# Editing a minibinder against a bacterial cupin

The target is a bacterial cupin.

Target sequence: MLQKLKEIKPKEIIEGYFGKFFHGRNMTIAFWNVKKNSKIPKHNHVHEQCLYVKKGSFKLIMDGKTMKVNENELVFIPSKKPHAGVAITDCELIDIFSPNRTEYSNS

Starting binder sequence: NKMTEAELQEELAELEERLERLFRTLEHARDFYAQKARQRANGQNIPADFIEYLESIIELNKETIVEVKVQIREVKAQLDEAAR

The two are predicted to dock like this:
């Protein structure tokens, strides 16, 4: 099934985070446009997560450590690992989750 | 060094526009939280950690609104000083 990102209206529940979600049976892909200095609060989830920085630089806070994730870099976030973040620049991020995260779906 | 009156006016306009957007974002977060809380109460599989995460998002939005209001007050004070 073809999906065109241009045709999907992004949702902003965190200031500066504009996300589009695609759910498969076993995975979810999220496409984020994130404004500079936008923050995501500390959280965790059972899903394994790969965070890829397509454009910009993103600060990831995990295990009490801060890491700068630059363009074309990827971070693996293990299941239930607490993490938080802040955009250093305007960012384009891609998150891949397994299993799927249908809790992000509209009703 | 010091921002000009024109630069301060531009910053104020940006902060006020951001504040308006922040209120809309908070409304969206509260609506989404209410939807997920209802789904979970009705027996749908919505993880508890996701509910807690949405609560944290709402609190962060509220904190950011407070911070932006302080920034607006500070810029307005600088504009008053520049007008003297």
């Amino acid at each position: 099934m073809l999906q065109k990102l241009k045709e999907i209206k992004p949702k902003e529940i965190i200031e500066g985070y504009f996300g589009k979600f695609f759910h498969g049976r076993n995975m979810t892909i999220a496409f984020w446009n994130v404004k500079k200095n936008s923050k995501i609060p500390k959280h965790n989830h059972v899903h394994e997560q790969c965070l890829y920085v397509k454009k910009g630089s993103f600060k990831l806070i995990m295990d009490g450590k801060t890491m700068k994730v630059n363009e074309n870099e990827l971070v693996f976030i293990p299941s239930k690992k607490p993490h938080a973040g802040v955009a250093i620049t305007d960012c384009e991020l891609i998150d891949i989750f397994s299993p799927n995260r249908t809790e992000y779906s509209n009703s | 060094n010091k921002m000009t009156e024109a630069e301060l006016q531009e910053e104020l306009a940006e902060l006020e526009e951001r504040l308006e957007r922040l209120f809309r974002t908070l409304e969206h977060a509260r609506d989404f939280y209410a939807q997920k809380a209802r789904q979970r109460a009705n027996g749908q599989n919505i993880p508890a950690d996701f509910i807690e995460y949405l609560e944290s998002i709402i609190e962060l939005n509220k904190e950011t609104i407070v911070e932006v209001k302080v920034q607006i007050r500070e810029v307005k004070a600088q504009l008053d000083e520049a007008a003297r």

All structures and outcomes here are computed rather than measured, with each design judged at the interface of its predicted complex.

1. R18Q+I57A leaves the score about level with the starting design, which remains the running best. In the binder's first helix, Arg18 forms a salt bridge with target Glu15, whereas neutral Gln18 only brushes it. In the second helix, Ile57 rests against target Ile13, Ile14 and Pro41, while Ala57 just reaches the last two. Binder Arg21 picks up a salt bridge to Glu15, which may offset the losses.

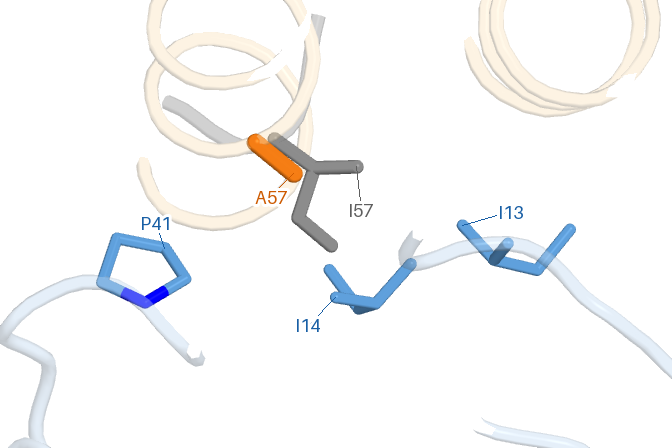
I57A beside target Ile13, Ile14 and Pro41, with the old side chain gray, the new one orange and target residues blue. These views use one predicted model apiece and draw its polar contacts as dashes; a bond that most other predictions lack is treated as absent in the text.

2. I57A alone is superior by the score and becomes the running best. Alanine again gives up most of isoleucine's hydrophobic contact, but binder Arg18 now lies against target Glu15 and Asn37 and hydrogen-bonds to the Asn37 backbone. The smaller side chain may let the binder settle differently. Comparison with trial 1 suggests that R18Q cancels this benefit.

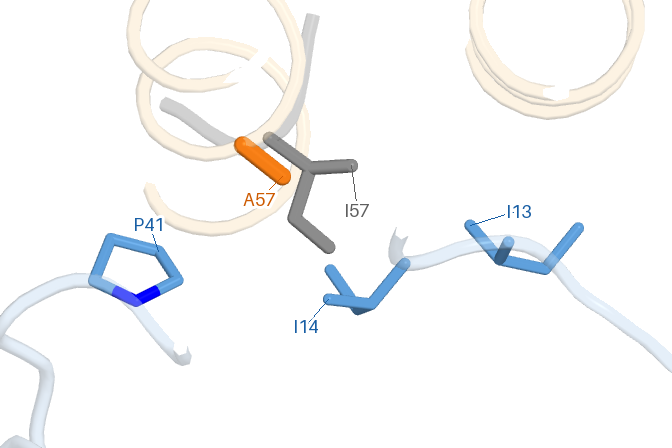
I57A with target Ile13, Ile14 and Pro41.

3. Y53V is far inferior by the score and is dropped. The ring of Tyr53, in the binder's second helix, covers target Ile14, Pro41 and His43. With valine, the binder cannot be placed reliably on the target. A short, branched side chain probably cannot span this patch, even though it is hydrophobic.

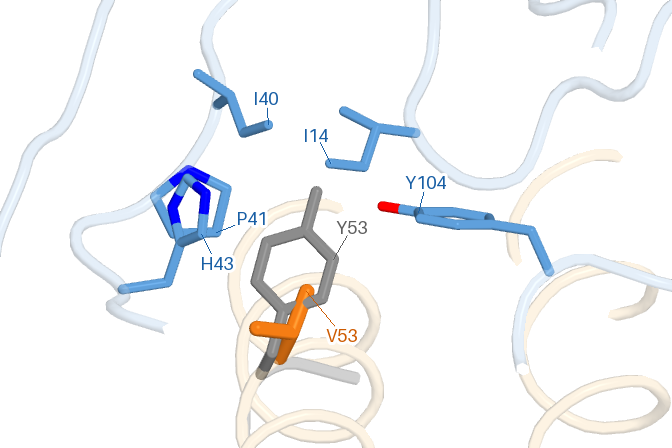
Y53V with target Ile14, Ile40, Pro41, His43 and Tyr104.

4. R24K+D49Q makes no appreciable difference to the score, so neither edit is kept. Binder position 24, in the first helix, has no lasting target contact as either arginine or lysine. In the second helix, Asp49 grazes target Asn44, His45 and Val46, and Gln49 grazes only Asn44. Both positions appear peripheral.

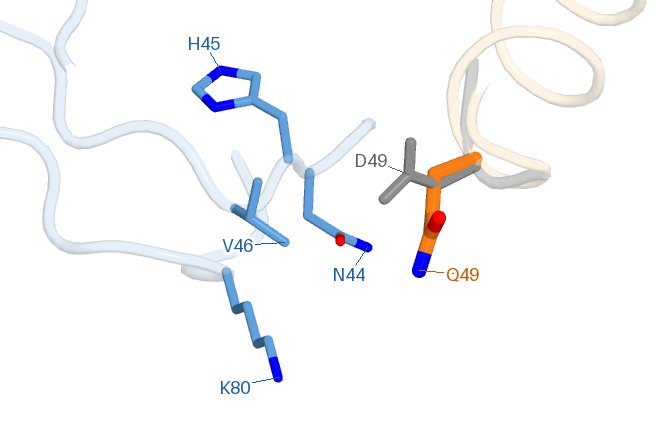
D49Q near target Asn44, His45, Val46 and Lys80.

5. With F50V, the design is greatly inferior by the score, and the running best stands. Phe50, in the binder's second helix, lies against target Glu103 and Tyr104, and the valine variant yields no dependable model of the complex. The broad phenyl ring likely supplies reach and surface that valine lacks.

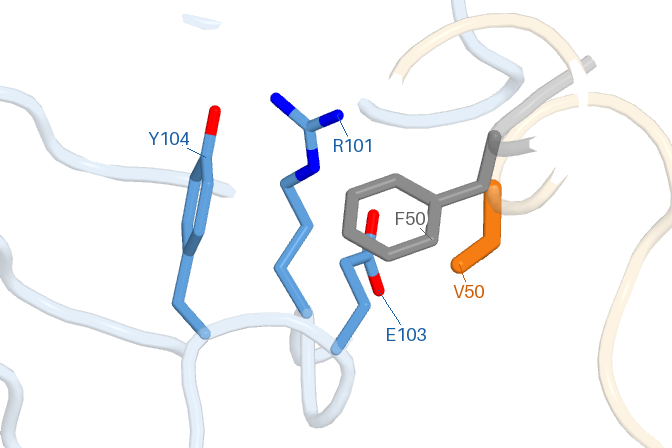
F50V with target Arg101, Glu103 and Tyr104.

6. T25Y proves superior by the score and is carried forward. Thr25, in the binder's first helix, hydrogen-bonds to target Glu12 and touches Glu12, Ile14 and Glu15. Tyr25 lies along the whole stretch from Glu12 to Glu15 and hydrogen-bonds to the Ile13 backbone instead. Tyrosine plausibly suits this strand because its ring covers nonpolar surface while its hydroxyl can meet exposed backbone.

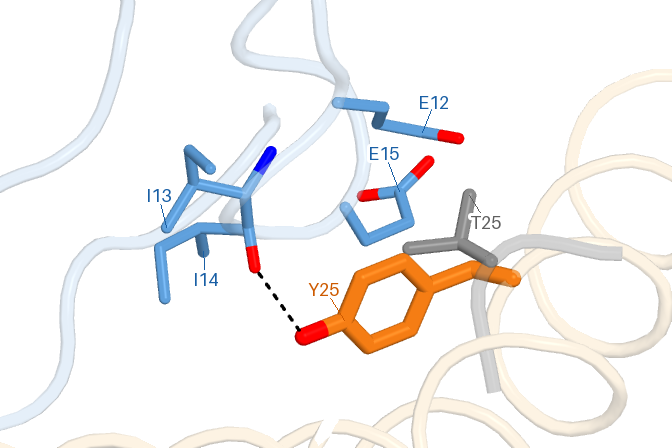
T25Y alongside target Glu12, Ile13, Ile14 and Glu15.

7. Y25N+P47Q+L60M is inferior by the score and is set aside. Binder Asn25 hydrogen-bonds to the backbone of target Glu12 and Glu15 but loses tyrosine's contact with Ile13 and Ile14. Gln47, in the binder's loop, adds a hydrogen bond from its backbone to target Glu103, and Met60, in the second helix, adds contact with target Ile40. Lost hydrophobic cover at position 25 may outweigh these gains, though no edit is isolated.

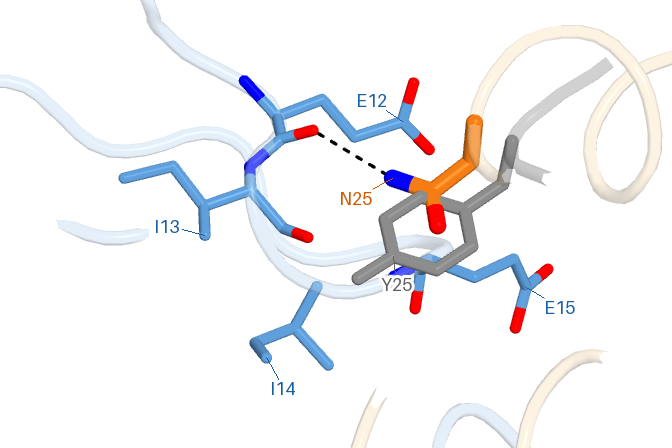
Y25N alongside target Glu12, Ile13, Ile14 and Glu15.

8. By the score, Q39L+F50E+Y53W is far inferior, and it is discarded. Binder Leu39, in the first helix, loses a faint contact with target Asn106, while binder Trp53 still covers target Ile40, Pro41 and His43 and trades Ile14 for Ile13. Binder Glu50 loses phenylalanine's hold on target Glu103 and Tyr104. Putting a negative charge near Glu103 in place of a ring is a likely cause, but the other edits may contribute.

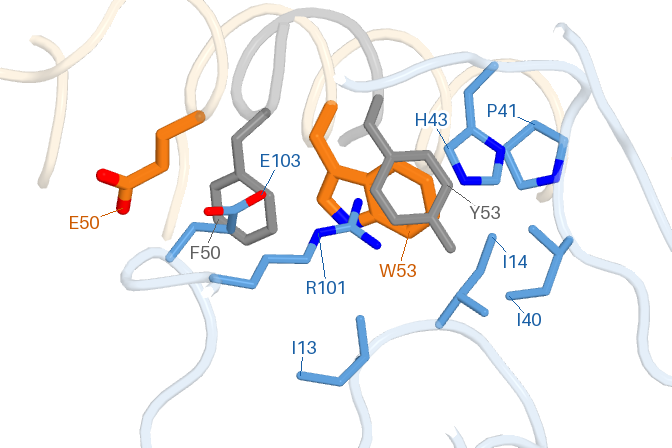
Y53W and F50E with target Ile13, Ile14, Ile40, Pro41, His43, Arg101 and Glu103.

9. Q39M scores about the same as the running best and is not adopted. Binder Gln39 only skims target Asn106, and methionine finds no regular partner. That glancing contact seems to matter little.

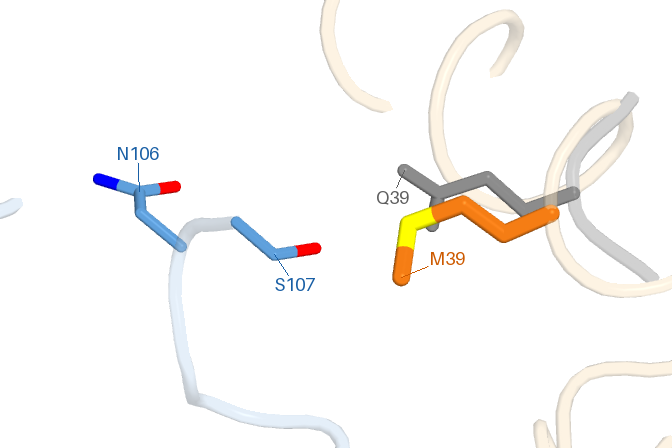
Q39M near target Asn106 and Ser107.

10. L22R gives a design inferior by the score, so leucine stays. Leu22, in the binder's first helix, sits against target Glu15, and arginine keeps that contact while adding a salt bridge. However, binder Arg18 lets go of target Asn37, and binder Glu67 loses its salt bridge with target Lys39. The new charge pair apparently costs more elsewhere than it gains locally.

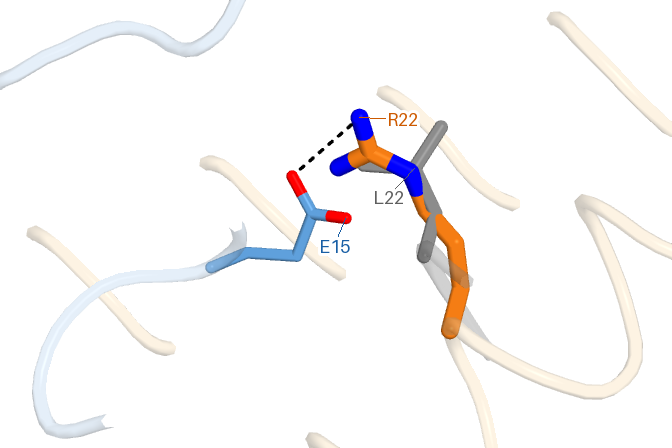
L22R beside target Glu15.

11. K36L+F50S is inferior by a wide margin in the score and is not kept. Beforehand, Lys36 in the binder's first helix only brushes target Glu103 and Asn106, while binder Phe50 rests on Glu103 and Tyr104. Afterward, the binder's placement is too uncertain to read contacts from. Given trial 5, loss of the ring is the likelier cause.

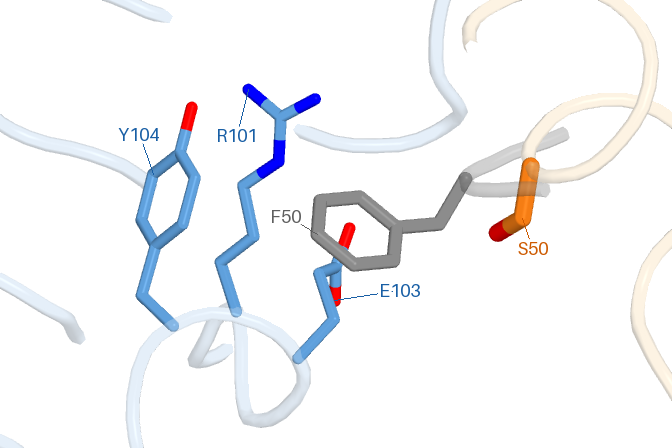
F50S with target Arg101, Glu103 and Tyr104.

12. Y53S comes out far inferior by the score, leaving the running best unchanged. Binder Tyr53 spans target Ile14, Ile40, Pro41 and His43, whereas small, polar serine maintains contact with none of them. Binder Pro47 also parts from target Glu103. As with valine, the result suggests that this patch needs a large side chain.

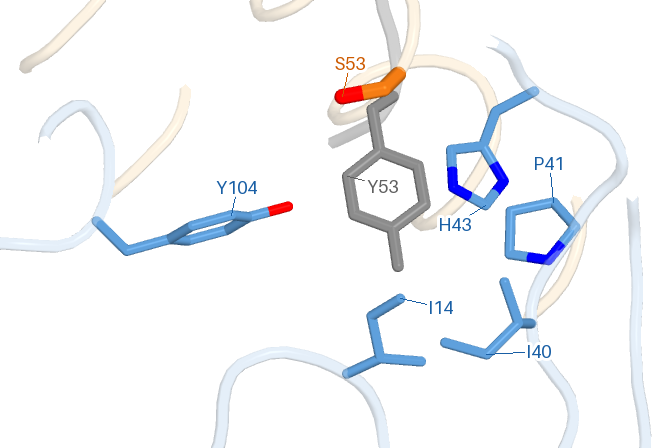
Y53S with target Ile14, Ile40, Pro41, His43 and Tyr104.

13. R18H+Y53F is superior by the score, and both edits join the running best. Binder Phe53 keeps the same target partners as tyrosine, so the hydroxyl appears dispensable. Binder His18 stays against target Asn37 and exchanges the hydrogen bond to its backbone for one to target Glu15. Nearby, binder Glu14 gains a salt bridge with target Lys36, and binder Arg21 gains contact with Glu15 and a hydrogen bond to the Lys36 backbone. This polar network may explain the gain, although neither edit can be credited alone.

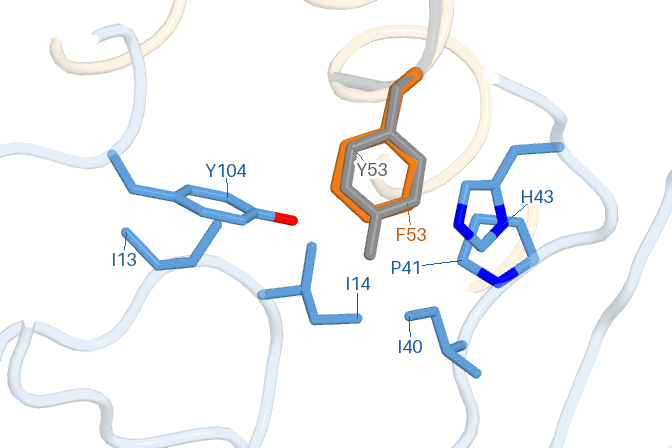
Y53F with target Ile13, Ile14, Ile40, Pro41, His43 and Tyr104.

14. After E14Y+R21D+F50M, the design is greatly inferior by the score and is abandoned. No trustworthy arrangement of the complex emerges, and each edit could be responsible. Binder Tyr14 lacks the charge that pairs with target Lys36. Binder Asp21 brings a negative charge to where arginine bridges to target Glu15 and hydrogen-bonds to target Ser38 and the Lys36 backbone. Binder Met50 lacks the ring that meets target Glu103 and Tyr104.

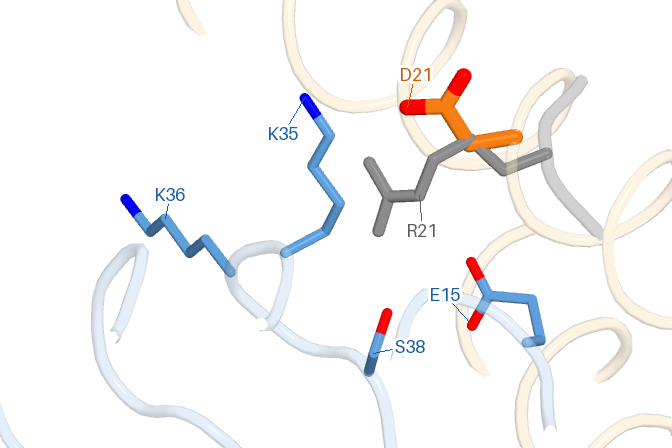
R21D, with the variant laid onto the earlier design's pose, near target Glu15, Lys35, Lys36 and Ser38.

15. A57W is far inferior by the score, so alanine remains. Binder Ala57 by now fits against target Ile14 and Pro41, and with tryptophan the prediction cannot seat the binder with any certainty. Since alanine also outscores isoleucine, the space here is probably too tight for bulk.

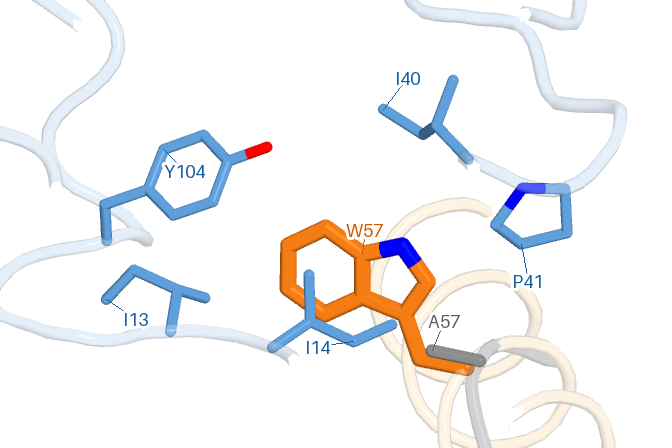
A57W with target Ile13, Ile14, Ile40, Pro41 and Tyr104.

16. E14D+E27P+F32Y, all in the binder's first helix, is superior by the score and becomes the running best. Asp14 preserves the salt bridge with target Lys36, and Tyr32 touches target Lys11 and Ile13 as phenylalanine does. Position 27 makes no persistent contact before or after. Elsewhere, binder Tyr25 adds a hydrogen bond to the backbone of target Glu12, and binder Leu60 reaches target Ile40. The edited residues' own contacts do not explain the gain, and proline, which usually strains a helix, is not shown to help by itself.

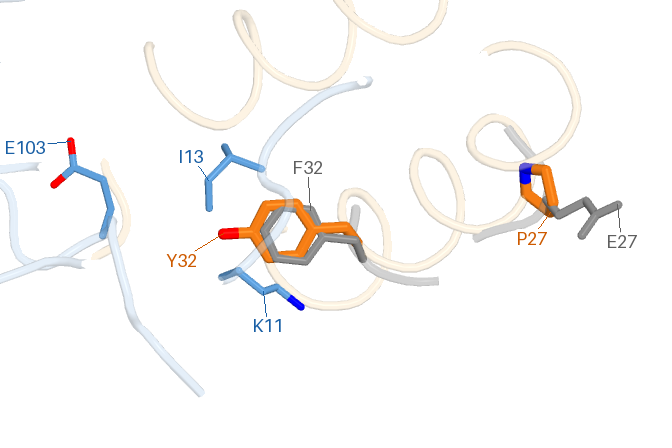
F32Y and E27P with target Lys11, Ile13 and Glu103.

17. E16Q leaves the score essentially unchanged and is not retained. Neither glutamate nor glutamine at this site in the binder's first helix engages the target consistently, which probably explains why removing the charge matters so little.

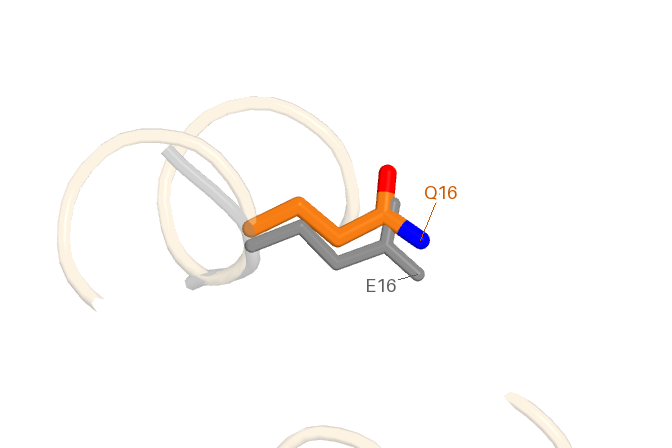
E16Q, with no target residue close enough to be drawn.

18. Y25Q+F50I is inferior by the score, and the running best holds. Binder Gln25 still touches target Glu12, Ile14 and Glu15 but loses tyrosine's hydrogen bonds to the backbone of target Glu12 and Ile13. Binder Ile50 keeps contact with target Glu103 and Tyr104, so a ring is not strictly required to reach them. The lost hydrogen bonds, the smaller side chain at position 50, or both may account for the decline.

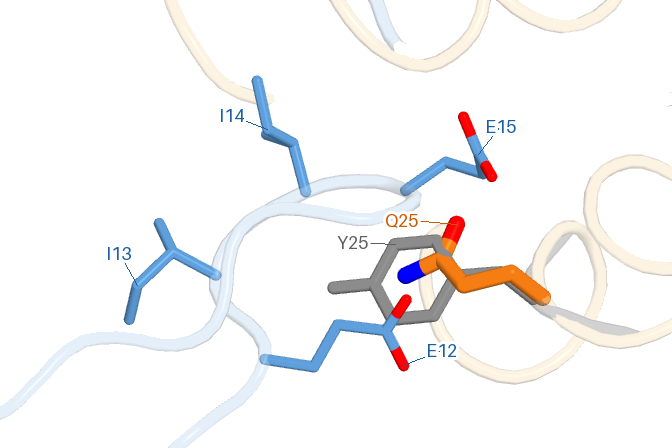
Y25Q alongside target Glu12, Ile13, Ile14 and Glu15.

The overall best is the design from trial 16, which carries E14D+R18H+T25Y+E27P+F32Y+Y53F+I57A. It is far superior to the starting design by the score, and its interface is predicted with confidence.

Final binder sequence: NKMTEAELQEELADLEEHLERLFRYLPHARDYYAQKARQRANGQNIPADFIEFLESAIELNKETIVEVKVQIREVKAQLDEAAR

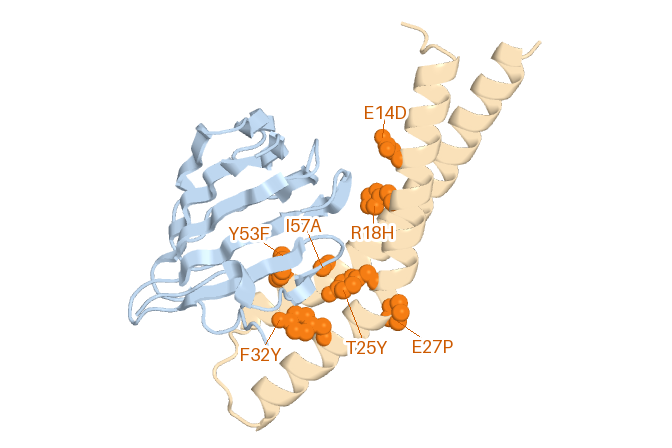
The whole final complex, with the target pale blue, the binder pale orange and side chains that differ from the start as orange spheres.

Against this cupin, the predictions favor a binder anchored by aromatic side chains at positions 25, 50 and 53. Tyrosine at 25 covers the target from Glu12 to Glu15 and hydrogen-bonds to its backbone. Phenylalanine at 50 meets target Glu103 and Tyr104, and phenylalanine or tyrosine at 53 spans target Ile14, Ile40, Pro41 and His43. One helical turn away, position 57 does best with a small residue, alanine. Binder Tyr32 and Leu60 extend the contact over target Lys11 and Ile13 and over target Lys39 to Pro41, respectively.

Beside this core, the favored design has a polar network: an acidic side chain at binder position 14 for target Lys36, and histidine at 18 and arginine at 21 for target Glu15, with leucine at 22 alongside. The evidence for positions 14, 18 and 21 is less direct, because they change only in combination with other edits.

The predictions argue against small side chains at binder positions 50 and 53, bulk at 57 and arginine at 22. Less certainly, they also disfavor acidic residues at 21 or 50, which face target glutamates, and amide side chains in place of Tyr25. An added salt bridge or hydrogen bond is not enough to improve predicted binding when established contacts are lost along with it.